# Refining a nanobody against the bacterial protease Prp

The target is the bacterial ribosomal processing cysteine protease Prp: MLEIRILDKKDAICVRAEGHTGYAEEGKDIVCAGVSALLQTLLMWLAEEYGDRLEVEKRKGFLQVTFPAEEKSRFVFSVFLKGLREIERIYSKHLDIKEVKNDV

The starting binder is a 120-residue nanobody: QVQLVESGGGLVQAGGSLRLSCAASGSIKDFFAMGWYRQAPGKQREVVATSASDGTTNYADSVKGRFTISRDNDKNTVDLQMNNLKPEDTADYYCRARSIIYKGARISYWGQGTQVTVSS

Folding the sequences together gives this model.
């Protein structure tokens, strides 16, 4: 199971991916491949747009991305989130997405 | 991909010494900072020592004078010499390497950790 947690704060959005999809063995896991393509594409756009205001933390089985929350970033993120939610809908035993919004 | 591999942890008596080593492998060669962090059970992760590529070092007050960070930029390694160890130094120790990616965006890579236990 890969868990994606989205913390939506007033000034920032934090996306944390932790675990493994576990759909198939390494190199054959199409769920992992789809999620990775979406997250890496999002990361590339965020890096181009925000520069040193983008924070990324990575280790085995863990990726966390923190970026400024504003109209543009929310719009672009919503496109990628739609893709991730569709993967979750089809492969619900392998991907779980939780959105958490704080009152700030 | 970058992998950080820590080594050198173990069990040591109070007053003893250990040397931790961290090697970074992968496609990224230049890190603007490398460092060591630790996390004791039930506590938050804290900075122990950092080394910038320009040679600047910083230490937590609790380890100053006892721990020495050293870095080899050519090999992308960072070591932590820990002397006069105390039971309160018991923790999981984590290596962090920081790099610049697209347009100044920053990424931190973390290792999986190495356990240090200091017995009295």
């Amino acid at each position: 199971m890969l868990e994606i947690r989205i913390l939506d704060k007033k000034d920032a959005i934090c996306v944390r991916a932790e675990g493994h999809t576990g759909y198939a063995e390494e190199g054959k896991d199409i769920v992992c491949a789809g999620v990775s393509a979406l997250l890496q594409t999002l990361l590339m756009w965020l890096a181009e747009e925000y520069g040193d205001r983008l924070e990324v933390e990575k280790r085995k089985g863990f990726l966390q991305v923190t970026f400024p929350a504003e109209e543009k970033s929310r719009f672009v993120f919503s496109v990628f989130l739609k893709g991730l939610r569709e993967i979750e809908r089809i492969y619900s035993k392998h991907l779980d997405i939780k959105e958490v919004k704080n009152d700030v | 991909q970058v992998q950080l591999v820590e080594s050198g942890g173990g069990l040591v008596q109070a007053g003893g010494s250990l040397r931790l080593s961290c090697a970074a492998s992968g496609s990224i060669k230049d890190f603007f900072a490398m460092g060591w962090y630790r996390q004791a059970p039930g506590k938050q992760r804290e900075v122990v020592a950092t080394s910038a590529s320009d040679g600047t070092t910083n230490y937590a007050d609790s380890v100053k004078g006892r721990f020495t960070i050293s870095r080899d930029n050519d090999k992308n390694t960072v070591d932590l010499q820990m002397n006069n160890l105390k039971p309160e130094d018991t923790a999981d120790y984590y290596c962090r390497a920081r790099s610049i990616i697209y347009k100044g965006a920053r990424i931190s890579y973390w290792g999986q950790g190495t356990q240090v236990t200091v017995s009295s």

Residues are numbered sequentially along each chain, without an antibody numbering scheme. The site lies within Prp residues 40 to 60, and every residue named outside that range is the nanobody's. A Prp helix carrying Met44, Ala47 and Glu48 leads through a loop into a strand running from Glu55 to Arg59. The nanobody's CDR3 loop rests against the helix and pairs with the strand, backbone to backbone. All structures and binding effects described here are computed rather than measured.

Each round makes substitutions in the template, meaning the best design so far.

Round 1. M34R/I101W changes a CDR1 residue and a CDR3 residue, neither in steady contact with Prp. Predicted binding is much stronger, and the variant becomes the template. Trp101 packs against Prp's Leu43, Ala47 and Val56, and Arg106 gains a backbone hydrogen bond to Leu54. Arg34 makes no steady contact, so covering this hydrophobic patch is the likelier cause, though neither substitution is tested alone.

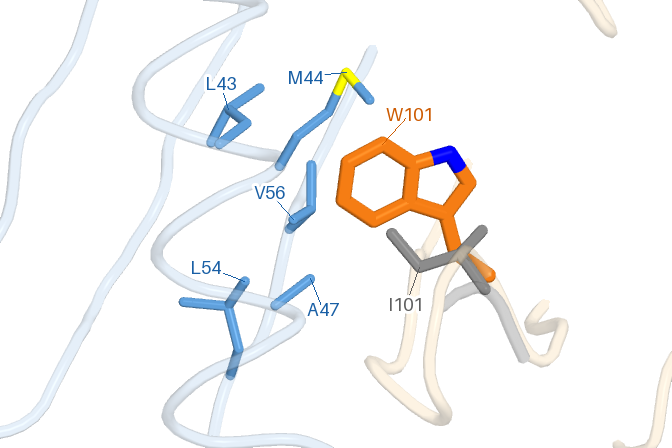
I101W, with the old side chain gray, the new one orange, and Prp's Leu43, Met44, Ala47, Leu54 and Val56 blue. Dashes in these pictures mark polar contacts in a single prediction; the text follows the consensus of the predictions, so the two can differ.

Round 2. Y102I/S108L replaces a tyrosine that lies on the Prp helix and hydrogen-bonds to Glu48, and a serine that pairs with the strand and hydrogen-bonds to Glu55. The pair is predicted to weaken binding greatly, and the template stays. No reliable bound structure emerges, but losing both hydroxyl groups beside acidic residues is a plausible cause.

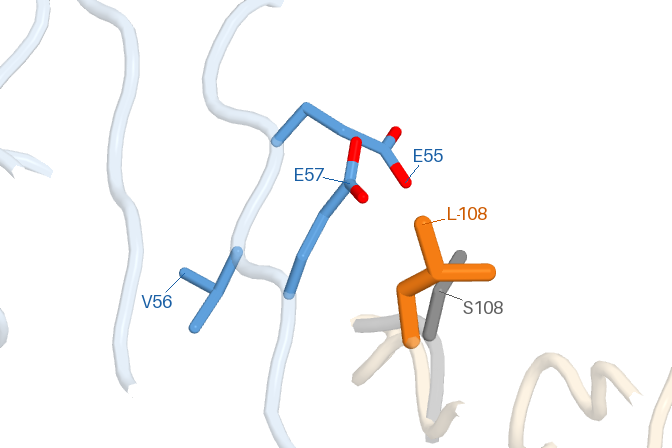
S108L laid onto the template's pose, near Prp's Glu55, Val56 and Glu57.

Round 3. R98H/I107V alters Arg98, which forms a salt bridge with Prp's Glu55, and Ile107, which rests on Val56 and Lys58. The predicted effect is negative, so neither is kept. Val107 retains the same partners, whereas His98 has no steady contact. Histidine is shorter than arginine and mostly uncharged, which points to the lost salt bridge.

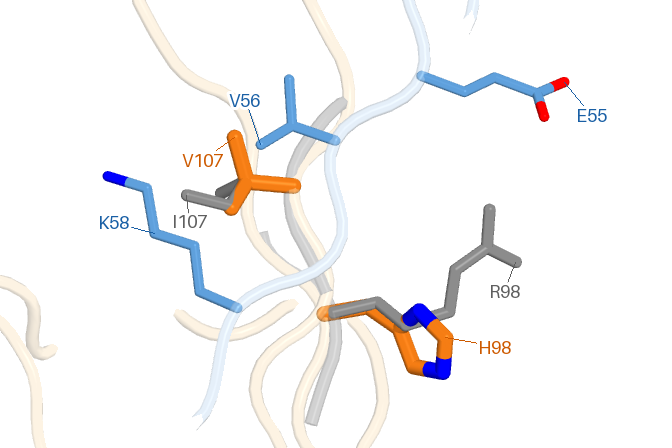
R98H and I107V with Prp's Glu55, Val56 and Lys58.

Round 4. W101F/R106K changes the tryptophan on the hydrophobic patch and an arginine whose backbone bonds to Prp's Leu54 and Val56. This variant is predicted to bind far better and becomes the template. Phe101 still touches Leu43 and Ala47, while Lys106 keeps the backbone bonds and adds packing against Asp52 and Glu55. Lysine may fit these acidic neighbors better, but the credit cannot be divided, and the gain comes despite lost contacts at Lys103 and Gln112.

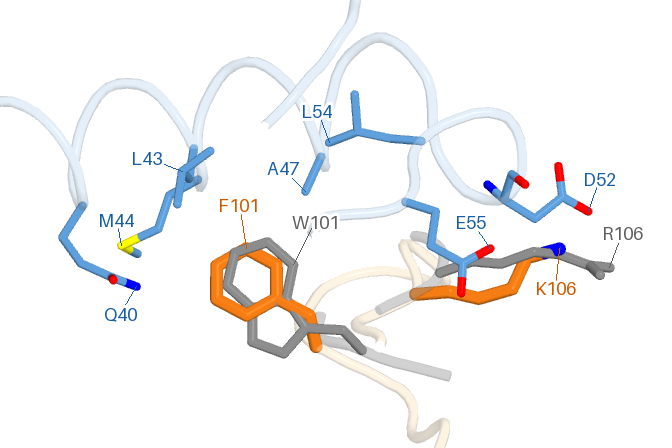
W101F and R106K with Prp residues including Leu43, Ala47, Asp52 and Glu55.

Round 5. F32Y/F101W/A105M alters Phe32 in CDR1, which has no steady contact, Phe101 on Prp's Leu43 and Ala47, and Ala105 on Ala47 and Leu54. Predicted binding is essentially unchanged, and the template stays. Met105 additionally reaches Leu46 and Val56, Trp101 sits on Leu43 and Met44, and Tyr32 grazes Glu55. Ile107 loses its contact with Val56, so gains and losses may cancel.

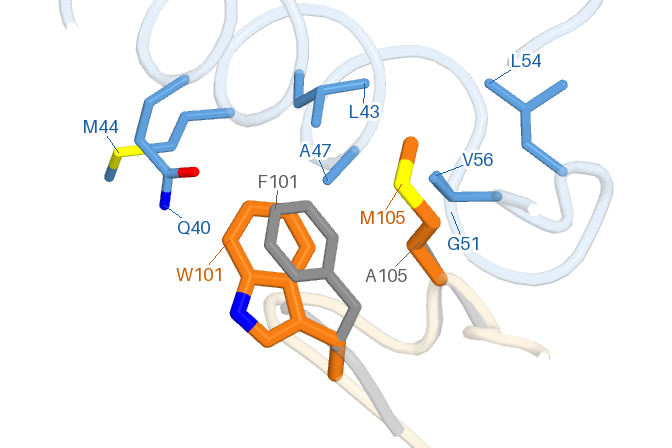
A105M and F101W with Prp residues including Leu43, Met44, Ala47, Leu54 and Val56.

Round 6. K106Y/S108Q/Y109E changes three residues along the Prp strand: Lys106 by Asp52 and Glu55, Ser108 bonded to Glu55, and Tyr109 against Lys58. The predicted effect is strongly negative, and the variant is dropped. Its placement on Prp is uncertain. Removing a positive charge and adding a negative one may suit this largely acidic stretch poorly.

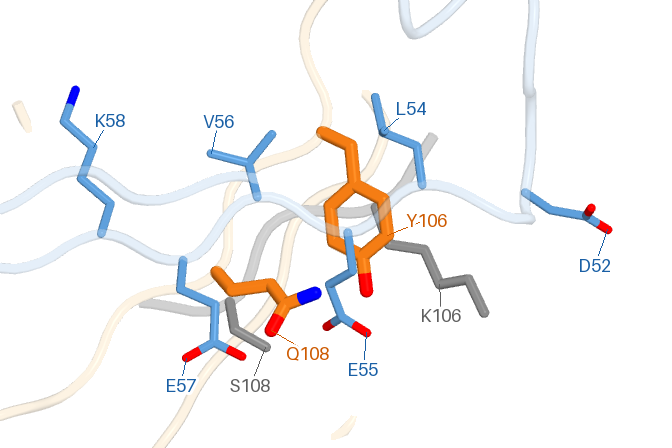
K106Y and S108Q overlaid on the template's pose, with Prp's Asp52 and Leu54 through Lys58.

Round 7. R98K/F101L/G104S replaces the arginine paired with Prp's Glu55, the phenylalanine on Leu43 and Ala47, and a glycine that brushes Gly51 and Asp52. The variant is predicted to bind far worse and is set aside. Neither Lys98 nor Arg96 now bridges to Glu55, Leu101 touches only Met44, and Ser104 adds no contact. Positive charge alone may be insufficient at 98, and leucine probably covers the patch less well than a ring.

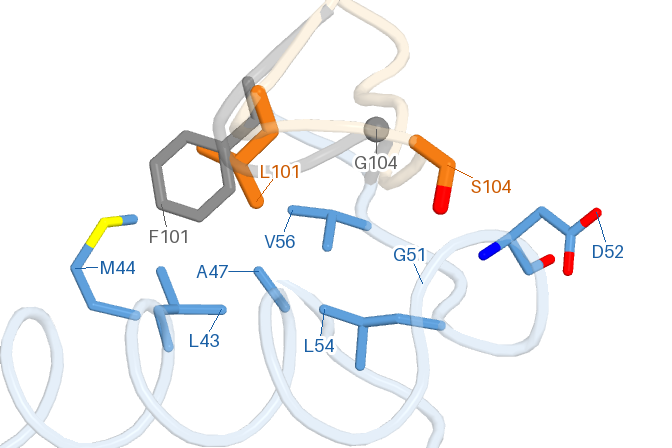
F101L and G104S with Prp residues including Leu43, Met44, Ala47, Gly51 and Asp52.

Round 8. R98H/G104T again changes the arginine at Prp's Glu55 and the glycine beside the loop. Predicted binding is much weaker, so the template stands. There is no dependable model of the complex. Histidine probably forfeits the salt bridge, as in round 3, and branched threonine may hinder a turn that glycine allows.

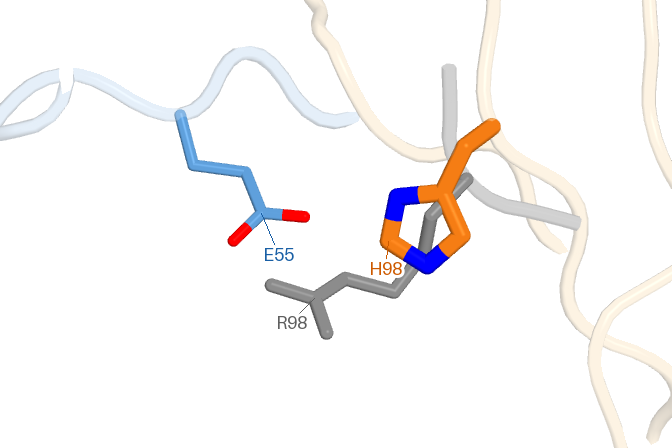
R98H placed on the template's pose, beside Prp's Glu55.

Round 9. A105L/S108Y/Y109L alters the alanine on Prp's Ala47 and Leu54, the serine bonded to Glu55, and the tyrosine on Lys58. Together they are predicted to weaken binding sharply and are discarded. The new contacts cannot be assigned with confidence, although a bulky ring at 108 could crowd the paired strands.

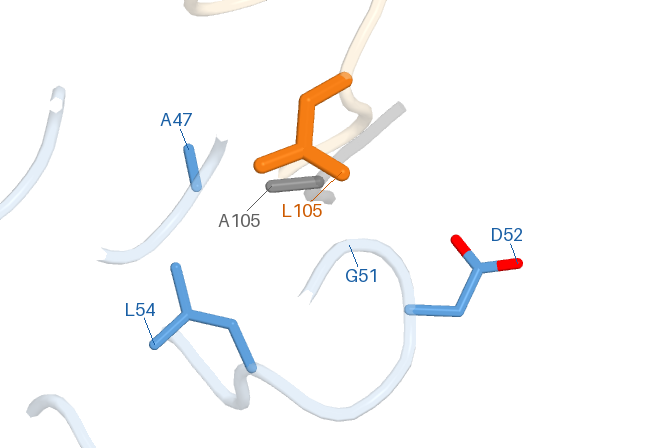
A105L with Prp's Ala47, Gly51, Asp52 and Leu54.

Round 10. R96I/I107L/Y109P replaces Arg96, the other salt-bridge partner of Prp's Glu55, along with Ile107 on Val56 and Lys58 and Tyr109 on Lys58. The variant is predicted to bind much worse and is not kept. No clear binding mode is found. Isoleucine cannot form the salt bridge, and proline may distort the pairing strand.

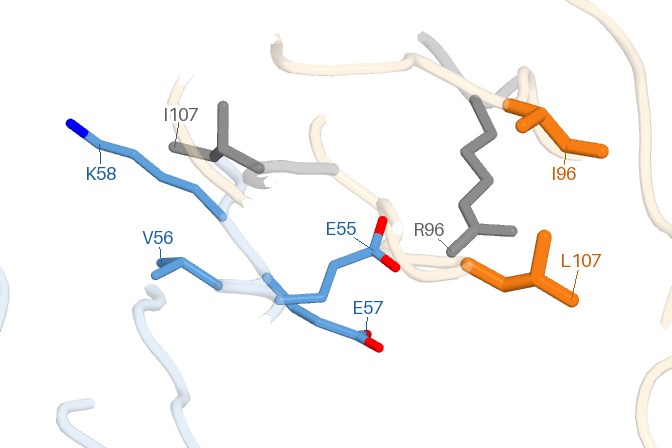
I107L and R96I superimposed on the template's pose, with Prp's Glu55 through Lys58.

Round 11. R96H/Y102L/I107M changes the same arginine and isoleucine, plus the tyrosine on Prp's Met44, Ala47 and Glu48. The predicted effect is large and negative, leaving the template in place. The bound arrangement is unresolved, but polar links to both Glu55 and Glu48 are probably lost.

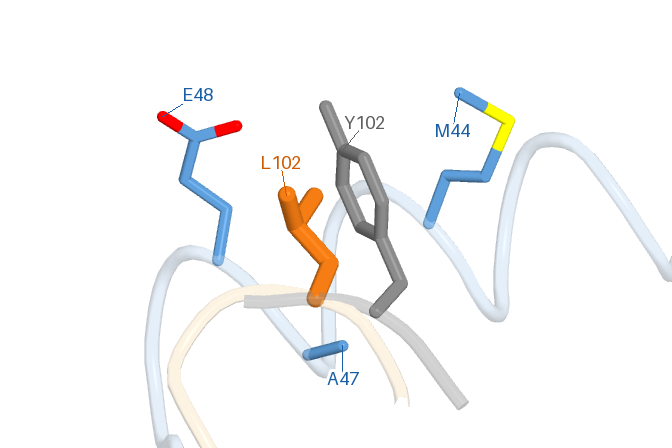
Y102L with Prp's Met44, Ala47 and Glu48.

Round 12. K29P/F101W/A105M alters Lys29 in CDR1, which has no steady contact, and repeats the round 5 substitutions of Phe101 and Ala105, both neighbors of Prp's Ala47. Predicted binding is stronger, and this becomes the template. Trp101 lies on Gln40, Leu43 and Met44, and Met105 on Leu46, Ala47, Leu54 and Val56. The variant differs from that of round 5 only in having Pro29 and keeping Phe32. Pro29 makes no steady contact, so the contacts do not readily explain the difference, though proline might stiffen CDR1.

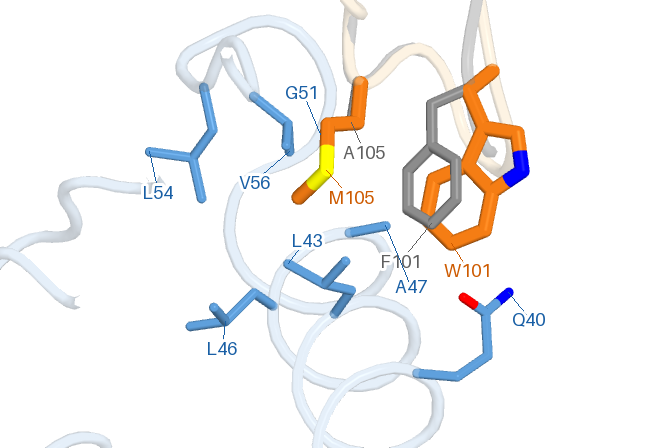
A105M and F101W with Prp residues including Gln40, Leu43, Leu46, Ala47, Leu54 and Val56.

Round 13. Y102L/S108Y replaces the tyrosine bonded to Prp's Glu48 and the serine that now fits against Glu55 and Glu57. The pair is predicted to weaken binding greatly and is dropped. As in round 2, no trustworthy complex results, suggesting that at least one of these side chains is hard to replace.

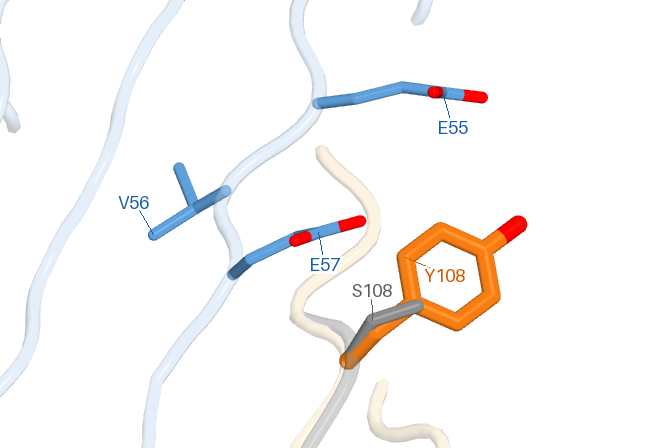
S108Y with Prp's Glu55, Val56 and Glu57.

Round 14. R98W/W101M/I107L changes the arginine at Prp's Glu55, the tryptophan on the helix, and the isoleucine on Lys58. Predicted binding is far weaker, and the template is retained. With no reliable structure to inspect, the loss of charge at 98 and of a broad ring at 101 are only likely explanations.

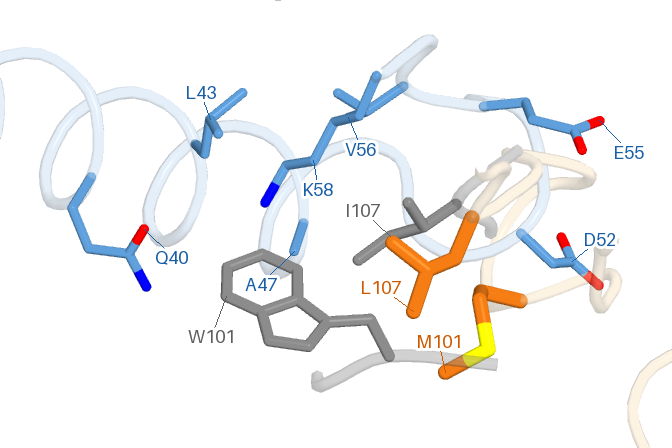
W101M and I107L laid onto the template's pose, with Prp residues including Gln40, Leu43, Val56 and Lys58.

Round 15. G104F/I107P alters the glycine skimming Prp's Gly51 and Asp52 and the isoleucine on Lys58. The predicted effect is strongly negative, so neither carries forward. The variant cannot be placed confidently. Proline may disrupt the backbone bonds made by residues 106 and 108, and phenylalanine may not fit beside the loop.

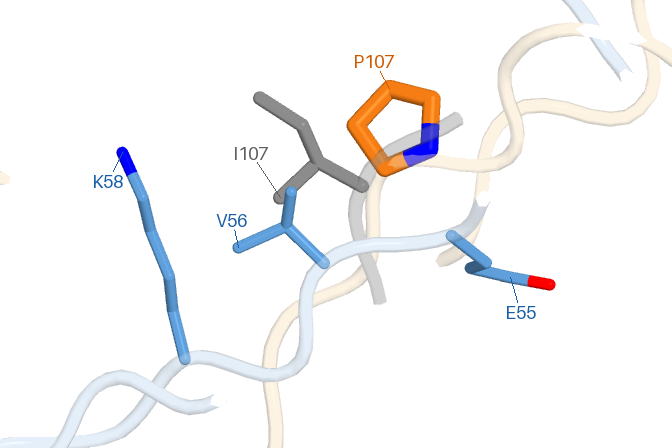
I107P overlaid on the template's pose, with Prp's Glu55, Val56 and Lys58.

Round 16. Y102R/M105A replaces the tyrosine on Prp's Met44, Ala47 and Glu48 and the methionine lodged between helix and strand. The variant is predicted to bind far worse and is set aside. Arg102 forms a salt bridge with Glu48, but Ala105 no longer reaches Leu46 or Val56, and Arg96 and Arg98 both lose Glu55. The new charge pair apparently cannot repay those losses.

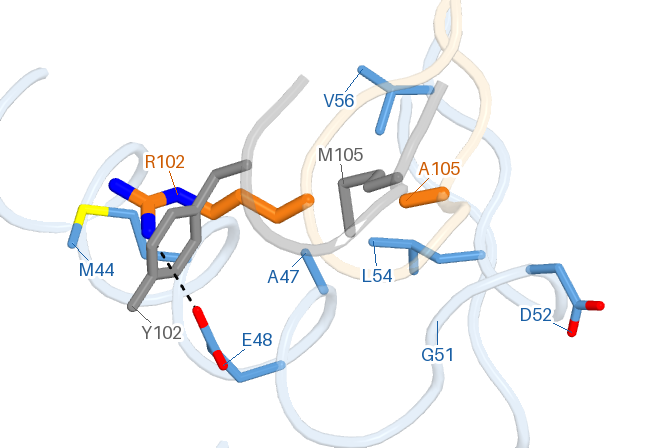
M105A and Y102R with Prp residues including Met44, Ala47, Glu48, Leu54 and Val56.

Round 17. G104Q/I107F changes the glycine by the Prp loop and the isoleucine on Lys58. Predicted binding is much weaker, and the template stays. The bound geometry is uncertain, and either larger side chain might push CDR3 out of position.

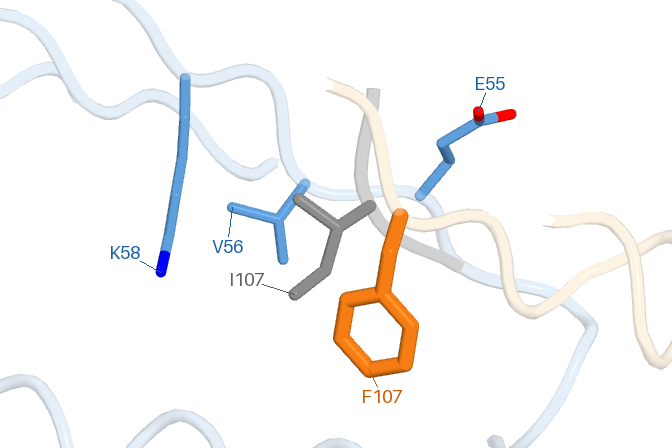
I107F placed on the template's pose, with Prp's Glu55, Val56 and Lys58.

The best design is the round 12 template, which carries K29P/M34R/I101W/A105M/R106K and is predicted to bind far better than the start, with a confidently modelled interface.

Its sequence is: QVQLVESGGGLVQAGGSLRLSCAASGSIPDFFARGWYRQAPGKQREVVATSASDGTTNYADSVKGRFTISRDNDKNTVDLQMNNLKPEDTADYYCRARSIWYKGMKISYWGQGTQVTVSS

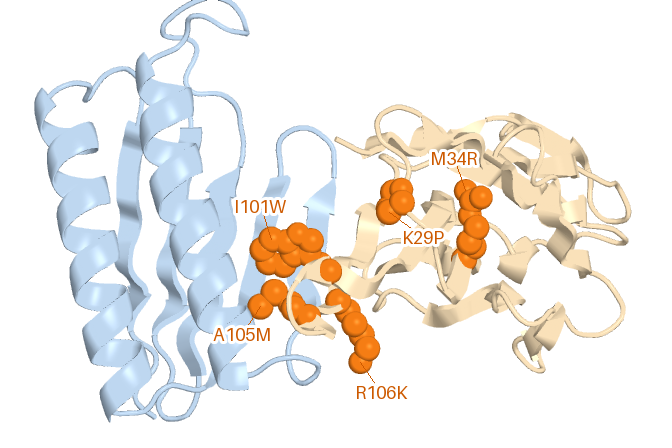
The final complex, with Prp pale blue, the nanobody pale orange, and side chains that differ from the start as orange spheres.

The predictions favor a binder that pairs with the Prp strand through the backbones of residues 106, 108 and 110 while covering the neighboring hydrophobic surface. That surface appears to suit an aromatic ring at 101, either tryptophan or phenylalanine, and accommodates methionine at 105. The preferred designs meet the target's acidic residues with Arg96, Arg98 and a small, hydrogen-bonding Ser108 at Glu55, Lys106 beside Asp52 and Glu55, and Tyr102 at Glu48. They also keep Ile107 and Tyr109 against Prp's Lys58.

The predictions disfavor variants that replace Arg96, Arg98 or Tyr102, add bulk at 104 or 108, or put proline in the pairing strand. Because every substitution is tried alongside others, these preferences are firmer for the combinations than for any single position.